Mutating a minibinder against a DNA primase/polymerase domain protein

The target is a DNA primase/polymerase bifunctional N-terminal domain-containing protein, or possibly one domain of it. Its sequence: MHTWTAGSLSLDTLASLSRGRFPRAAARTPLVRLTVPSGMTTSMGVDAVGVPEALARRVMGRLPRMGCVFADGGRWWWIVPSGSDVALEWPAPAHYAAGALVPDARKEPRLVHQPSGKAPYTPPIPLYVTLCRLTDTLPPWSRSAPTED

The starting design is a helical minibinder of 72 residues: MEEYEELFMKAFKLAKKNGDEIFYIMFKDALEMEDVLSPEEFKQLSLYLIKQYMIHAKEKNPEFKELFEKLQ

This is the structural model for those sequences.
């Protein structure tokens, strides 16, 4: 019984897809966009990596070079180029925010660090390595030990 | 210069040439990490980034593919 309603065209199926699809979930989560200071060059987009404040303070003491950093009362957010999660599995408790759209913490995000230049970016690899070390997480290049010599 | 270093530099140049900005940044940052990482850790990071870029750009970069085969 392969009917014309074989699961592809029923009104109930269409209604389900409409109600539960991706844009609705994203639109209903209260998000705010982190906005870099005017005059900065954002040609590589704007993503953000957030970590809880206690961990964030340890990161601040270990990174020699940082871009813009925002604090929102729960997390500190490092601005990174868009796509900084390609090839990098950011370790818990880090939170990767595409588009720098971060959860609304009910406090206005405050800029707690601004670089002296025009680029707002923290280098992704140094930030990632620092977070892996602080969270005792092996980066993928250490977990992928050679399968053969 | 070891072969992985030669391949790293070719991948780095190809990422710039091809406009693969995030990989260009990652290669550049990896070079700046050389002083911070042990020699073995730097080698593993380098090979990982080369491999990841090859996956990303495989069909578009015949020159890169040929060099990877030499690394093997």
């Amino acid at each position: 019984m392969h009917t014309w309603t074989a699961g592809s065209l029923s009104l109930d199926t269409l209604a389900s897809l409409s109600r539960g699809r991706f844009p609705r979930a994203a639109a209903r989560t209260p998000l705010v966009r982190l906005t870099v200071p005017s005059g900065m060059t954002t040609s590589m987009g704007v993503d953000a990596v957030g970590v809880p404040e206690a961990l964030a303070r340890r990161v601040m003491g270990r990174l020699p070079r940082m871009g813009c950093v925002f604090a929102d009362g729960g997390r500190w957010w490092w601005i990174v180029p868009s796509g900084s999660d390609v090839a990098l599995e950011w370790p818990a408790p880090a939170h990767y925010a595409a588009g720098a759209l971060v959860p609304d913490a009910r406090k206005e995000p405050r800029l707690v660090h601004q670089p002296s230049g025009k680029a707002p970016y923290t280098p992704p690899i140094p930030l990632y390595v620092t977070l892996c070390r602080l969270t005792d997480t092996l980066p993928p290049w250490s977990r992928s030990a050679p399968t053969e010599d | 210069m070891e072969e992985y270093e030669e391949l790293f530099m070719k991948a780095f140049k190809l990422a710039k040439k091809n406009g693969d900005e995030i990989f260009y940044i990652m290669f550049k940052d990896a070079l700046e990490m050389e002083d911070v990482l042990s020699p073995e850790e730097f080698k593993q990071l380098s090979l990982y980034l080369i491999k990841q870029y090859m996956i990303h750009a495989k069909e578009k970069n015949p020159e890169f593919k040929e060099l990877f085969e030499k690394l093997q």

The site on the target combines a loop from P81 to L88, a helical stretch carrying P124, I125, P126, V129 and R133, and the nearby M44, P140 and W141. The binder meets it with helices 2 and 3. All structures and effects here come from computation, and none has been measured in an experiment. Each step mutates the incumbent, meaning the best design so far.

Step 1 makes F23L, E32D, M33R and Q52R, and the result is far less likely to bind, by the model. Binder M33 lies against target P126 and V129, whereas arginine hardly engages this nonpolar patch. The shorter D32 loses the salt bridge to target R65, and L23 lets go of target V86. A new hydrogen bond from R52 to the V86 backbone apparently cannot compensate.

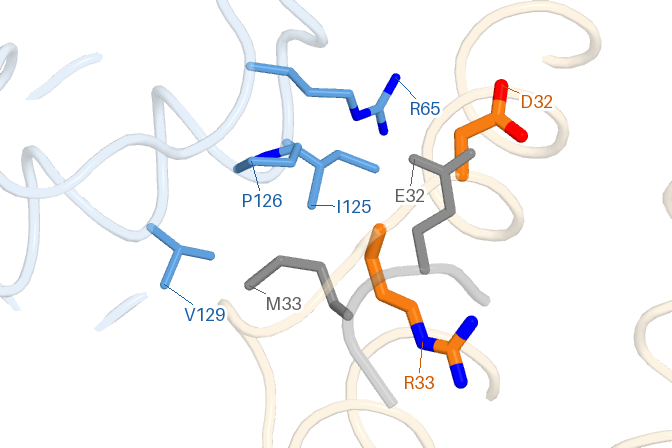
M33R and E32D beside target R65, I125, P126 and V129, with old side chains gray, new ones orange and target residues blue. These views use one predicted model apiece and draw its polar contacts as dashes; the description keeps to bonds found in a majority of the models.

Step 2 combines I25W, E32N, M33L and L49V, which are expected to reduce affinity sharply. The bulky W25 keeps target M44 but trades P81 for Y121, and L33 reaches target I125 in place of V129. Both salt bridges to target R65 disappear, and binder M26 loses target L88. Any of these changes could contribute.

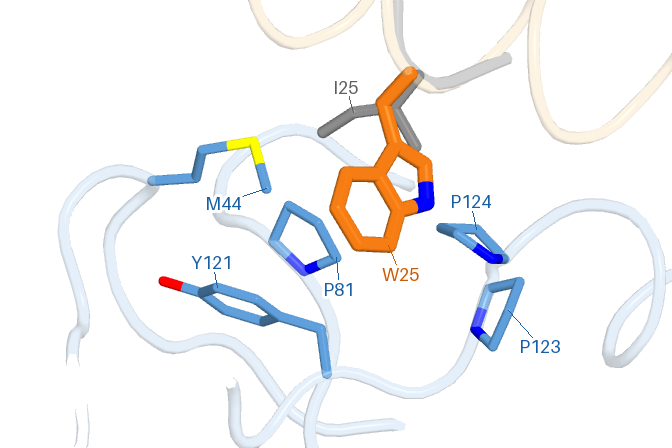
I25W among target M44, P81, Y121, P123 and P124.

In step 3, D29E, E41R, Y48R and L49M leave the design much less likely to bind, by the model. Binder Y48 normally rests against target A87, P140 and W141 and hydrogen bonds to the A87 backbone. R48 instead pairs with target E89, while R41 pairs with target D136 in place of the old bridge to R133. The binder shifts and helix 3 loses its hold on W141, suggesting that new salt bridges are a poor substitute for that packing.

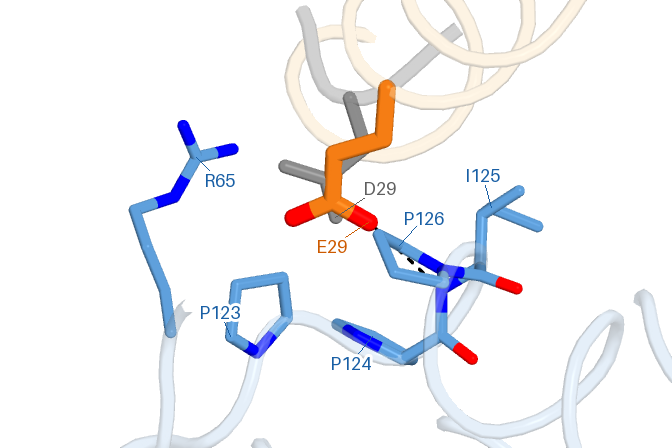
D29E with target R65 and P123 through P126.

Step 4 introduces M26P, D29E and L45E, and a large drop in affinity is expected. The variant cannot be placed reliably on the target, so its contacts are unknown. Proline may distort helix 2 where M26 touched target L88 and I125, and glutamate puts a charge where L45 lay against target W141.

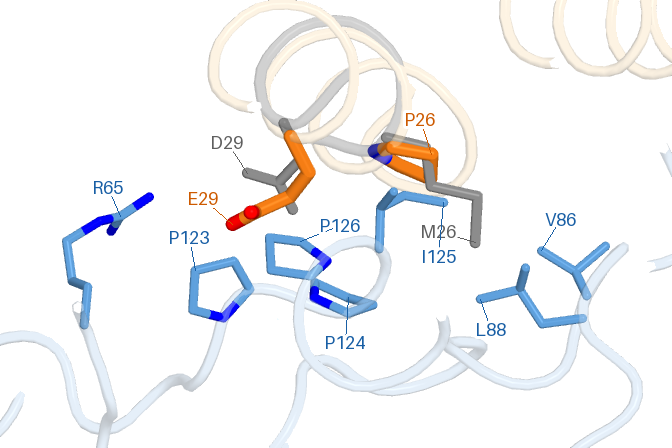
D29E and M26P laid onto the earlier design's pose, near target R65, V86, L88 and I125.

With M26V, D29S, L45R and Y48W, step 5 is also far less likely to bind, by the model. Again no dependable arrangement emerges. Plausibly, the shorter side chains on helix 2 leave space around target I125, while the charge at 45 and the larger ring at 48 disturb the fit around target W141.

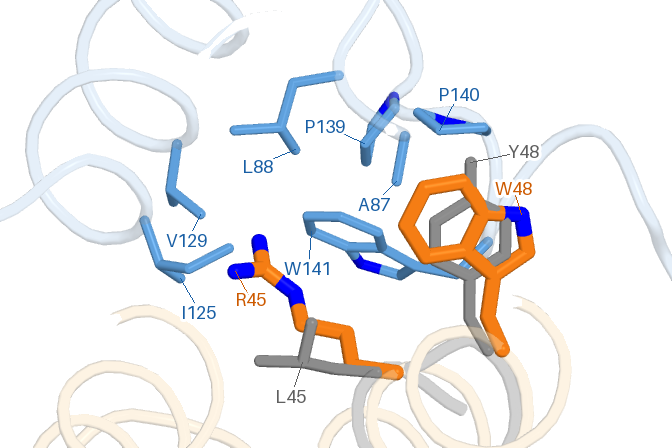
Y48W and L45R laid onto the earlier design's pose, near target A87, P140 and W141.

Step 6 tries F23D, L45M, L49K and Q52L, a set expected to reduce affinity greatly. M45 and L52 preserve the contacts with target W141 and A87. However, D23 gives up target V86, and binder I22 comes away from target G83 and S84. A looser hold on the loop is a likely cause, and a lysine near the nonpolar target I125 may add to it.

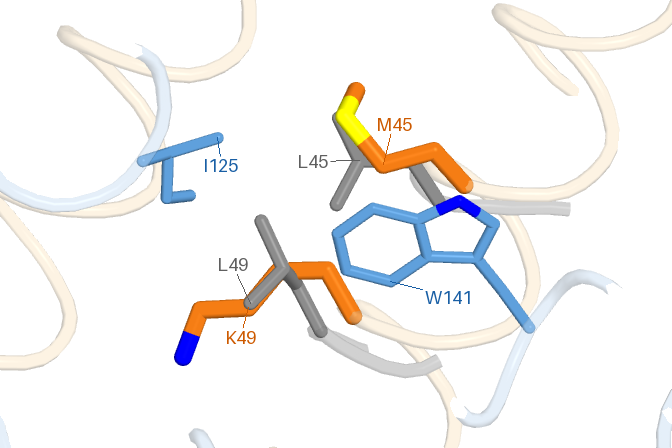
L45M and L49K next to target I125 and W141.

E21N, D29Y, E41D and L45F make up step 7, and binding becomes much less likely, by the model. Binder D29 bridges to target R65 and sits against P123, I125 and P126, but tyrosine touches only P123 and P124. D41 loses target R133, probably because it is too short. F45 keeps target W141 and adds I125 without rescuing the set.

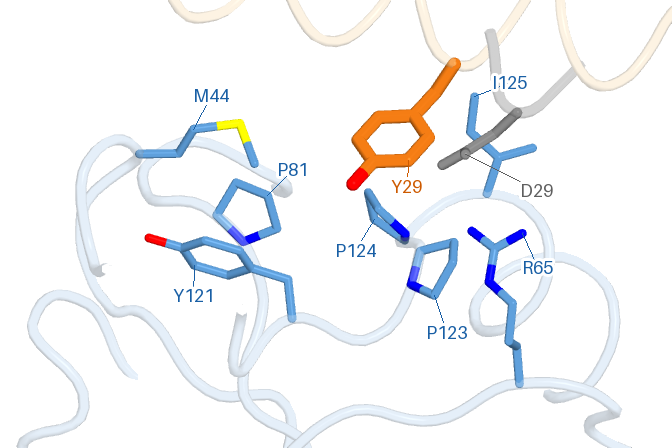
D29Y with target R65, Y121, P123, P124 and I125.

Step 8 brings I22L, E41W and L45I, with a steep reduction in expected affinity. L22 contacts target P81 and G83, abandoning S84 and V86, and binder F23 loses V86 too. W41 exchanges the salt bridge for packing against target V129, C132 and P139, while I45 stays on target W141. Extra hydrophobic contact elsewhere does not seem to repay what is lost.

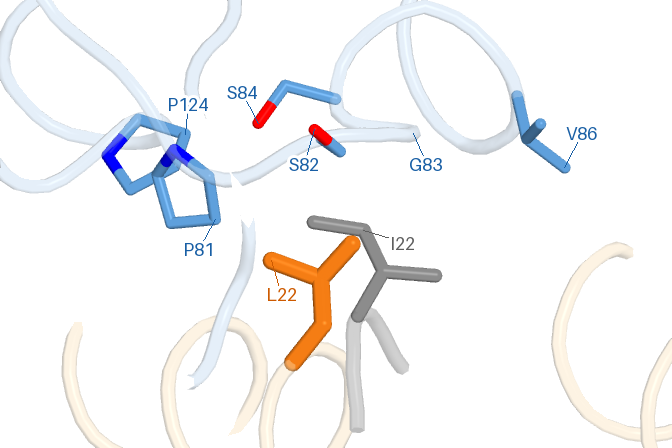
I22L beside target P81, S82, G83, S84 and V86.

Step 9 makes M26Y, I50V, I55K and L67M. The variant is more likely to bind, by the model, and replaces the starting design as the incumbent. M26 touched target L88 and I125. Y26 keeps both, adds V86 and P124, and hydrogen bonds to the backbone of target G83, S84 and V86. Tyrosine suits such a spot, offering a ring to the nonpolar side chains and a hydroxyl to the loop's backbone. The other three positions make no lasting target contact, so Y26 is the likeliest contributor, though it is not tested alone. All four mutations carry forward.

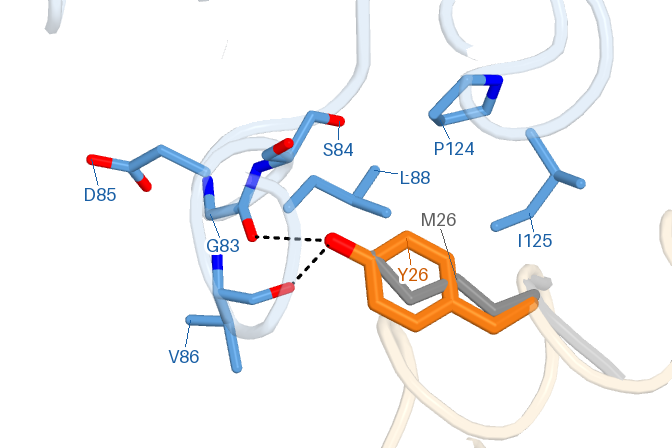
M26Y among target G83, S84, V86, L88, P124 and I125.

Step 10 tests Y26F, M33W, V36Q and E41F, and expected affinity is about unchanged, so the incumbent stays. F26 lacks the hydrogen bonds but still nestles against target L88, P124 and I125. W33 retains target P126 and V129, the backbone of Q36 hydrogen bonds to target R133, and F41 swaps its polar contacts for packing with target V129, P139 and W141. Either the ring supplies most of the value at 26, or the other mutations offset the missing hydroxyl.

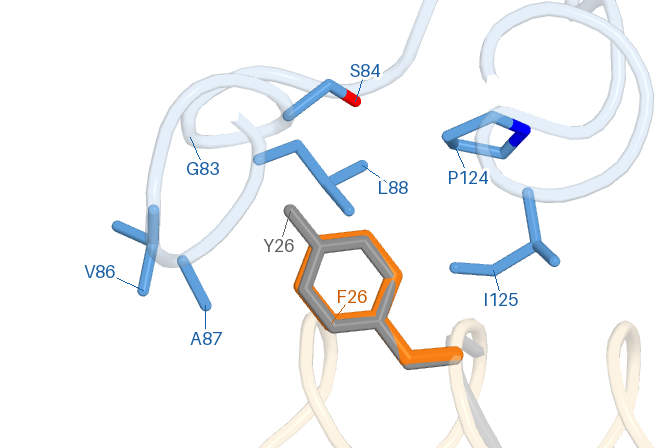
Y26F among target G83, S84, V86, L88, P124 and I125.

After D29N, V36S and E66K in step 11, the design is about as likely to bind as the incumbent, by the model, and is not kept. In the incumbent, D29 touches target P123 and P126 and no longer bridges to R65. N29 keeps those contacts and adds packing and a backbone hydrogen bond with target I125. Positions 36 and 66 have little or no contact, so the charge at 29 looks dispensable here.

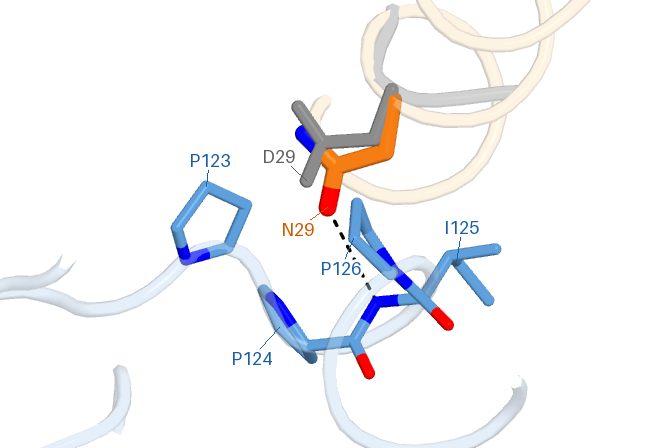
D29N against target P123, P124, I125 and P126.

Step 12, with F23Y, V36I and E41Y, is expected to leave affinity much the same, and the incumbent holds. Y23 covers target V86 as phenylalanine did, and I36 stays clear of the target. Y41 loses the bridge to target R133 but lies against W141 and retains a hydrogen bond to it. That salt bridge therefore seems replaceable.

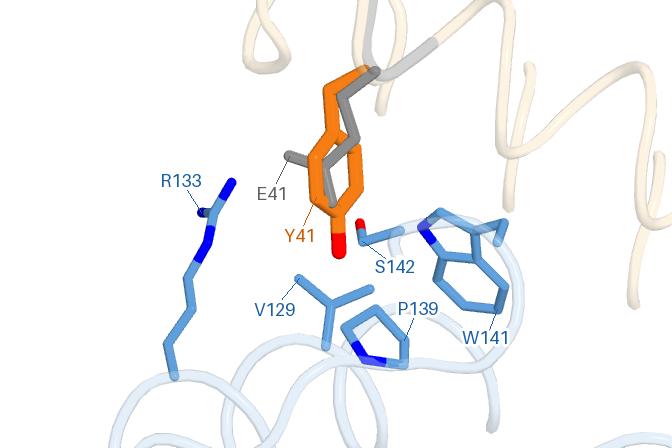
E41Y near target V129, R133, P139 and W141.

Step 13 applies F12K, E32Q, V36S and S46A. Binding is about equally likely, by the model, and nothing carries forward. Q32 turns the salt bridge with target R65 into a hydrogen bond, S36 only grazes target R133 as valine did, and positions 12 and 46 lie off the interface.

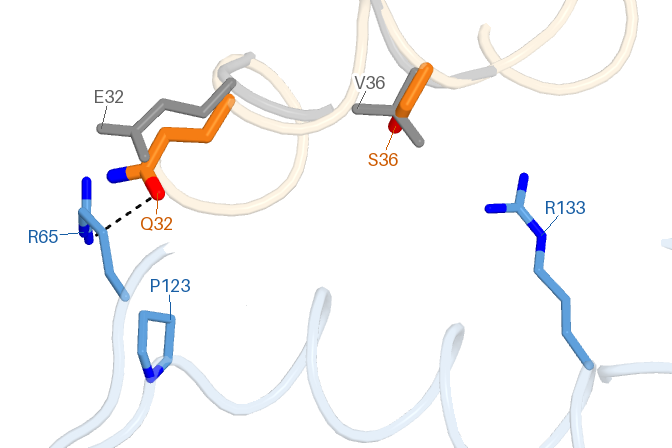
E32Q and V36S with target R65, P123 and R133.

In step 14, F8L, E32Q and F64L are expected to enhance affinity, and the variant becomes the incumbent. Q32 now has no persistent contact with target R65, and positions 8 and 64, in helices 1 and 4, have none with the target before or after. Binder D29 gains a hydrogen bond to the backbone of target I125, and binder M33 gains packing against that residue. The mutated residues' own contacts do not explain the gain. Since E32Q also appeared in a neutral set, subtle repacking by the leucines is one possibility.

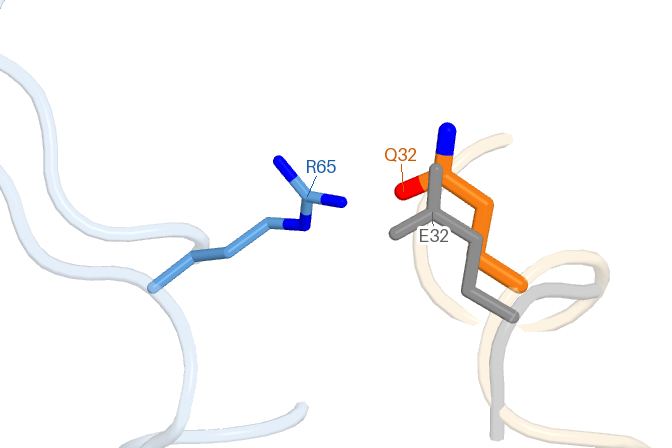
E32Q and target R65.

Step 15 makes Y4S, S46A and A57S, with no real change in expected affinity, so the incumbent remains. None of these positions engages the target in either form. Binder L49 picks up a contact with target I125, to no evident benefit.

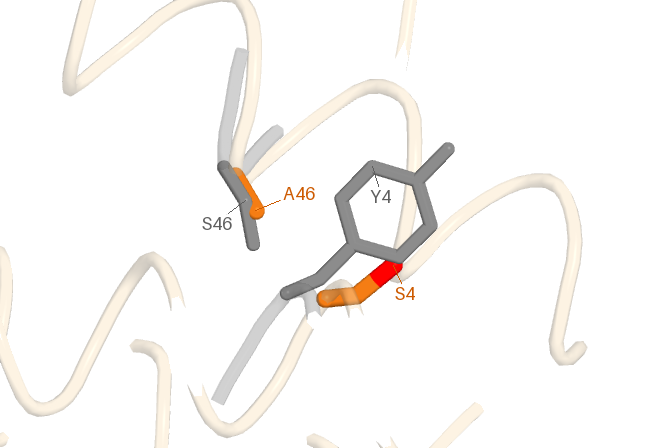
Y4S and S46A, with no target residue close enough to be drawn.

Y26H, D29S, Y48N and Q52M in step 16 make the design less likely to bind, by the model, and are dropped. H26 still meets target P124 and I125 but loses the loop contacts, including the hydrogen bonds. S29 loses target P123 and the bond to the I125 backbone, and N48 retains only target W141. M52 adds target V86, but the smaller residues at 26, 29 and 48 seem unable to span the site as their predecessors did.

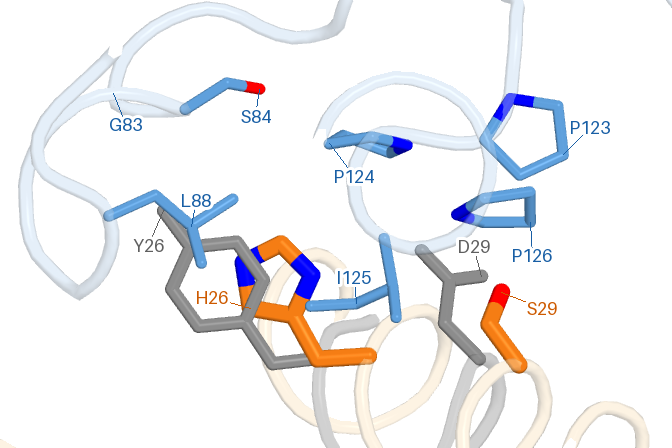
Y26H and D29S near target G83, S84, L88 and P123 through P126.

Step 17 combines Y26Q, D29E, M33L and E34A, which are expected to reduce affinity substantially and are not kept. Q26 touches only target I125, and L33 slips off target P126 and V129, merely brushing I125. E29 preserves the aspartate's contacts and position 34 is off the interface, so the losses at 26 and 33 are the more probable causes.

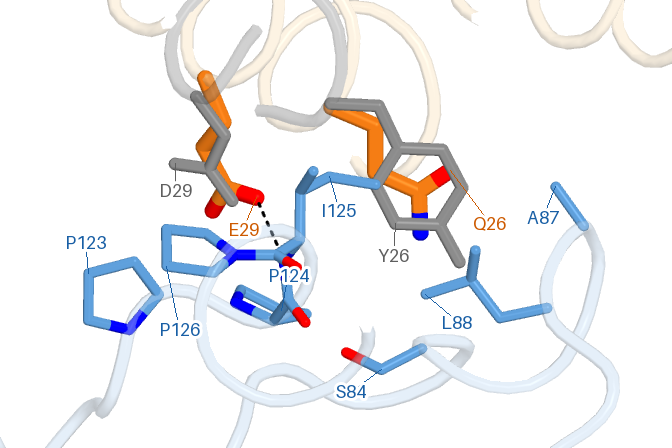
Y26Q and D29E near target S84, A87, L88 and P123 through P126.

The best design overall comes from step 14. It carries F8L, M26Y, E32Q, I50V, I55K, F64L and L67M, has a confidently predicted interface, and is more likely to bind than the starting design, by the model. Its sequence: MEEYEELLMKAFKLAKKNGDEIFYIYFKDALQMEDVLSPEEFKQLSLYLVKQYMKHAKEKNPELKEMFEKLQ

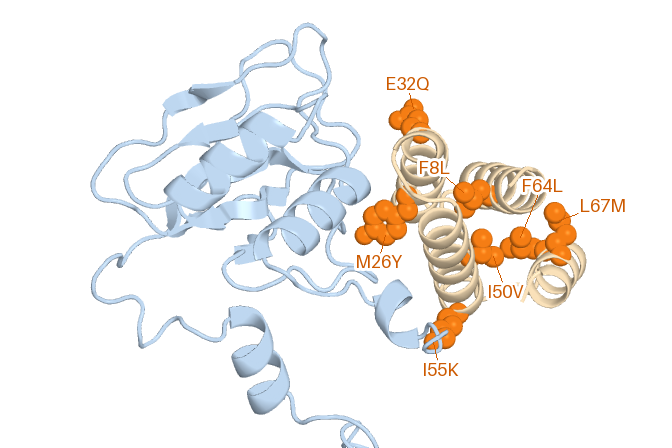
The whole final complex, with the target pale blue, the binder pale orange and side chains that differ from the start as orange spheres.

Because the mutations come in groups, the preferences at each position are inferences. On helix 2, the predictions favor a large aromatic ring at binder position 26, between the target's loop and its P124 and I125. Tyrosine also bonds to the loop backbone, and phenylalanine is tolerated in one combination. They favor I22 and an aromatic residue at 23 along the loop, I25 against target M44 and P81, aspartate or asparagine at 29 by the backbone of target I125, and methionine or tryptophan at 33 to reach target P126 and V129.

On helix 3, the predictions favor keeping L45 and Y48 against target W141, with Y48 also bonding to the backbone of target A87. Binder position 41 can be a glutamate paired with target R133 or, in some combinations, phenylalanine or tyrosine against W141. A salt bridge to target R65 appears unnecessary. The predictions disfavor sets that put proline or smaller side chains at binder position 26, leucine at 33, glutamate or tyrosine at 29, or charges at the packing positions 23, 33, 45 and 48.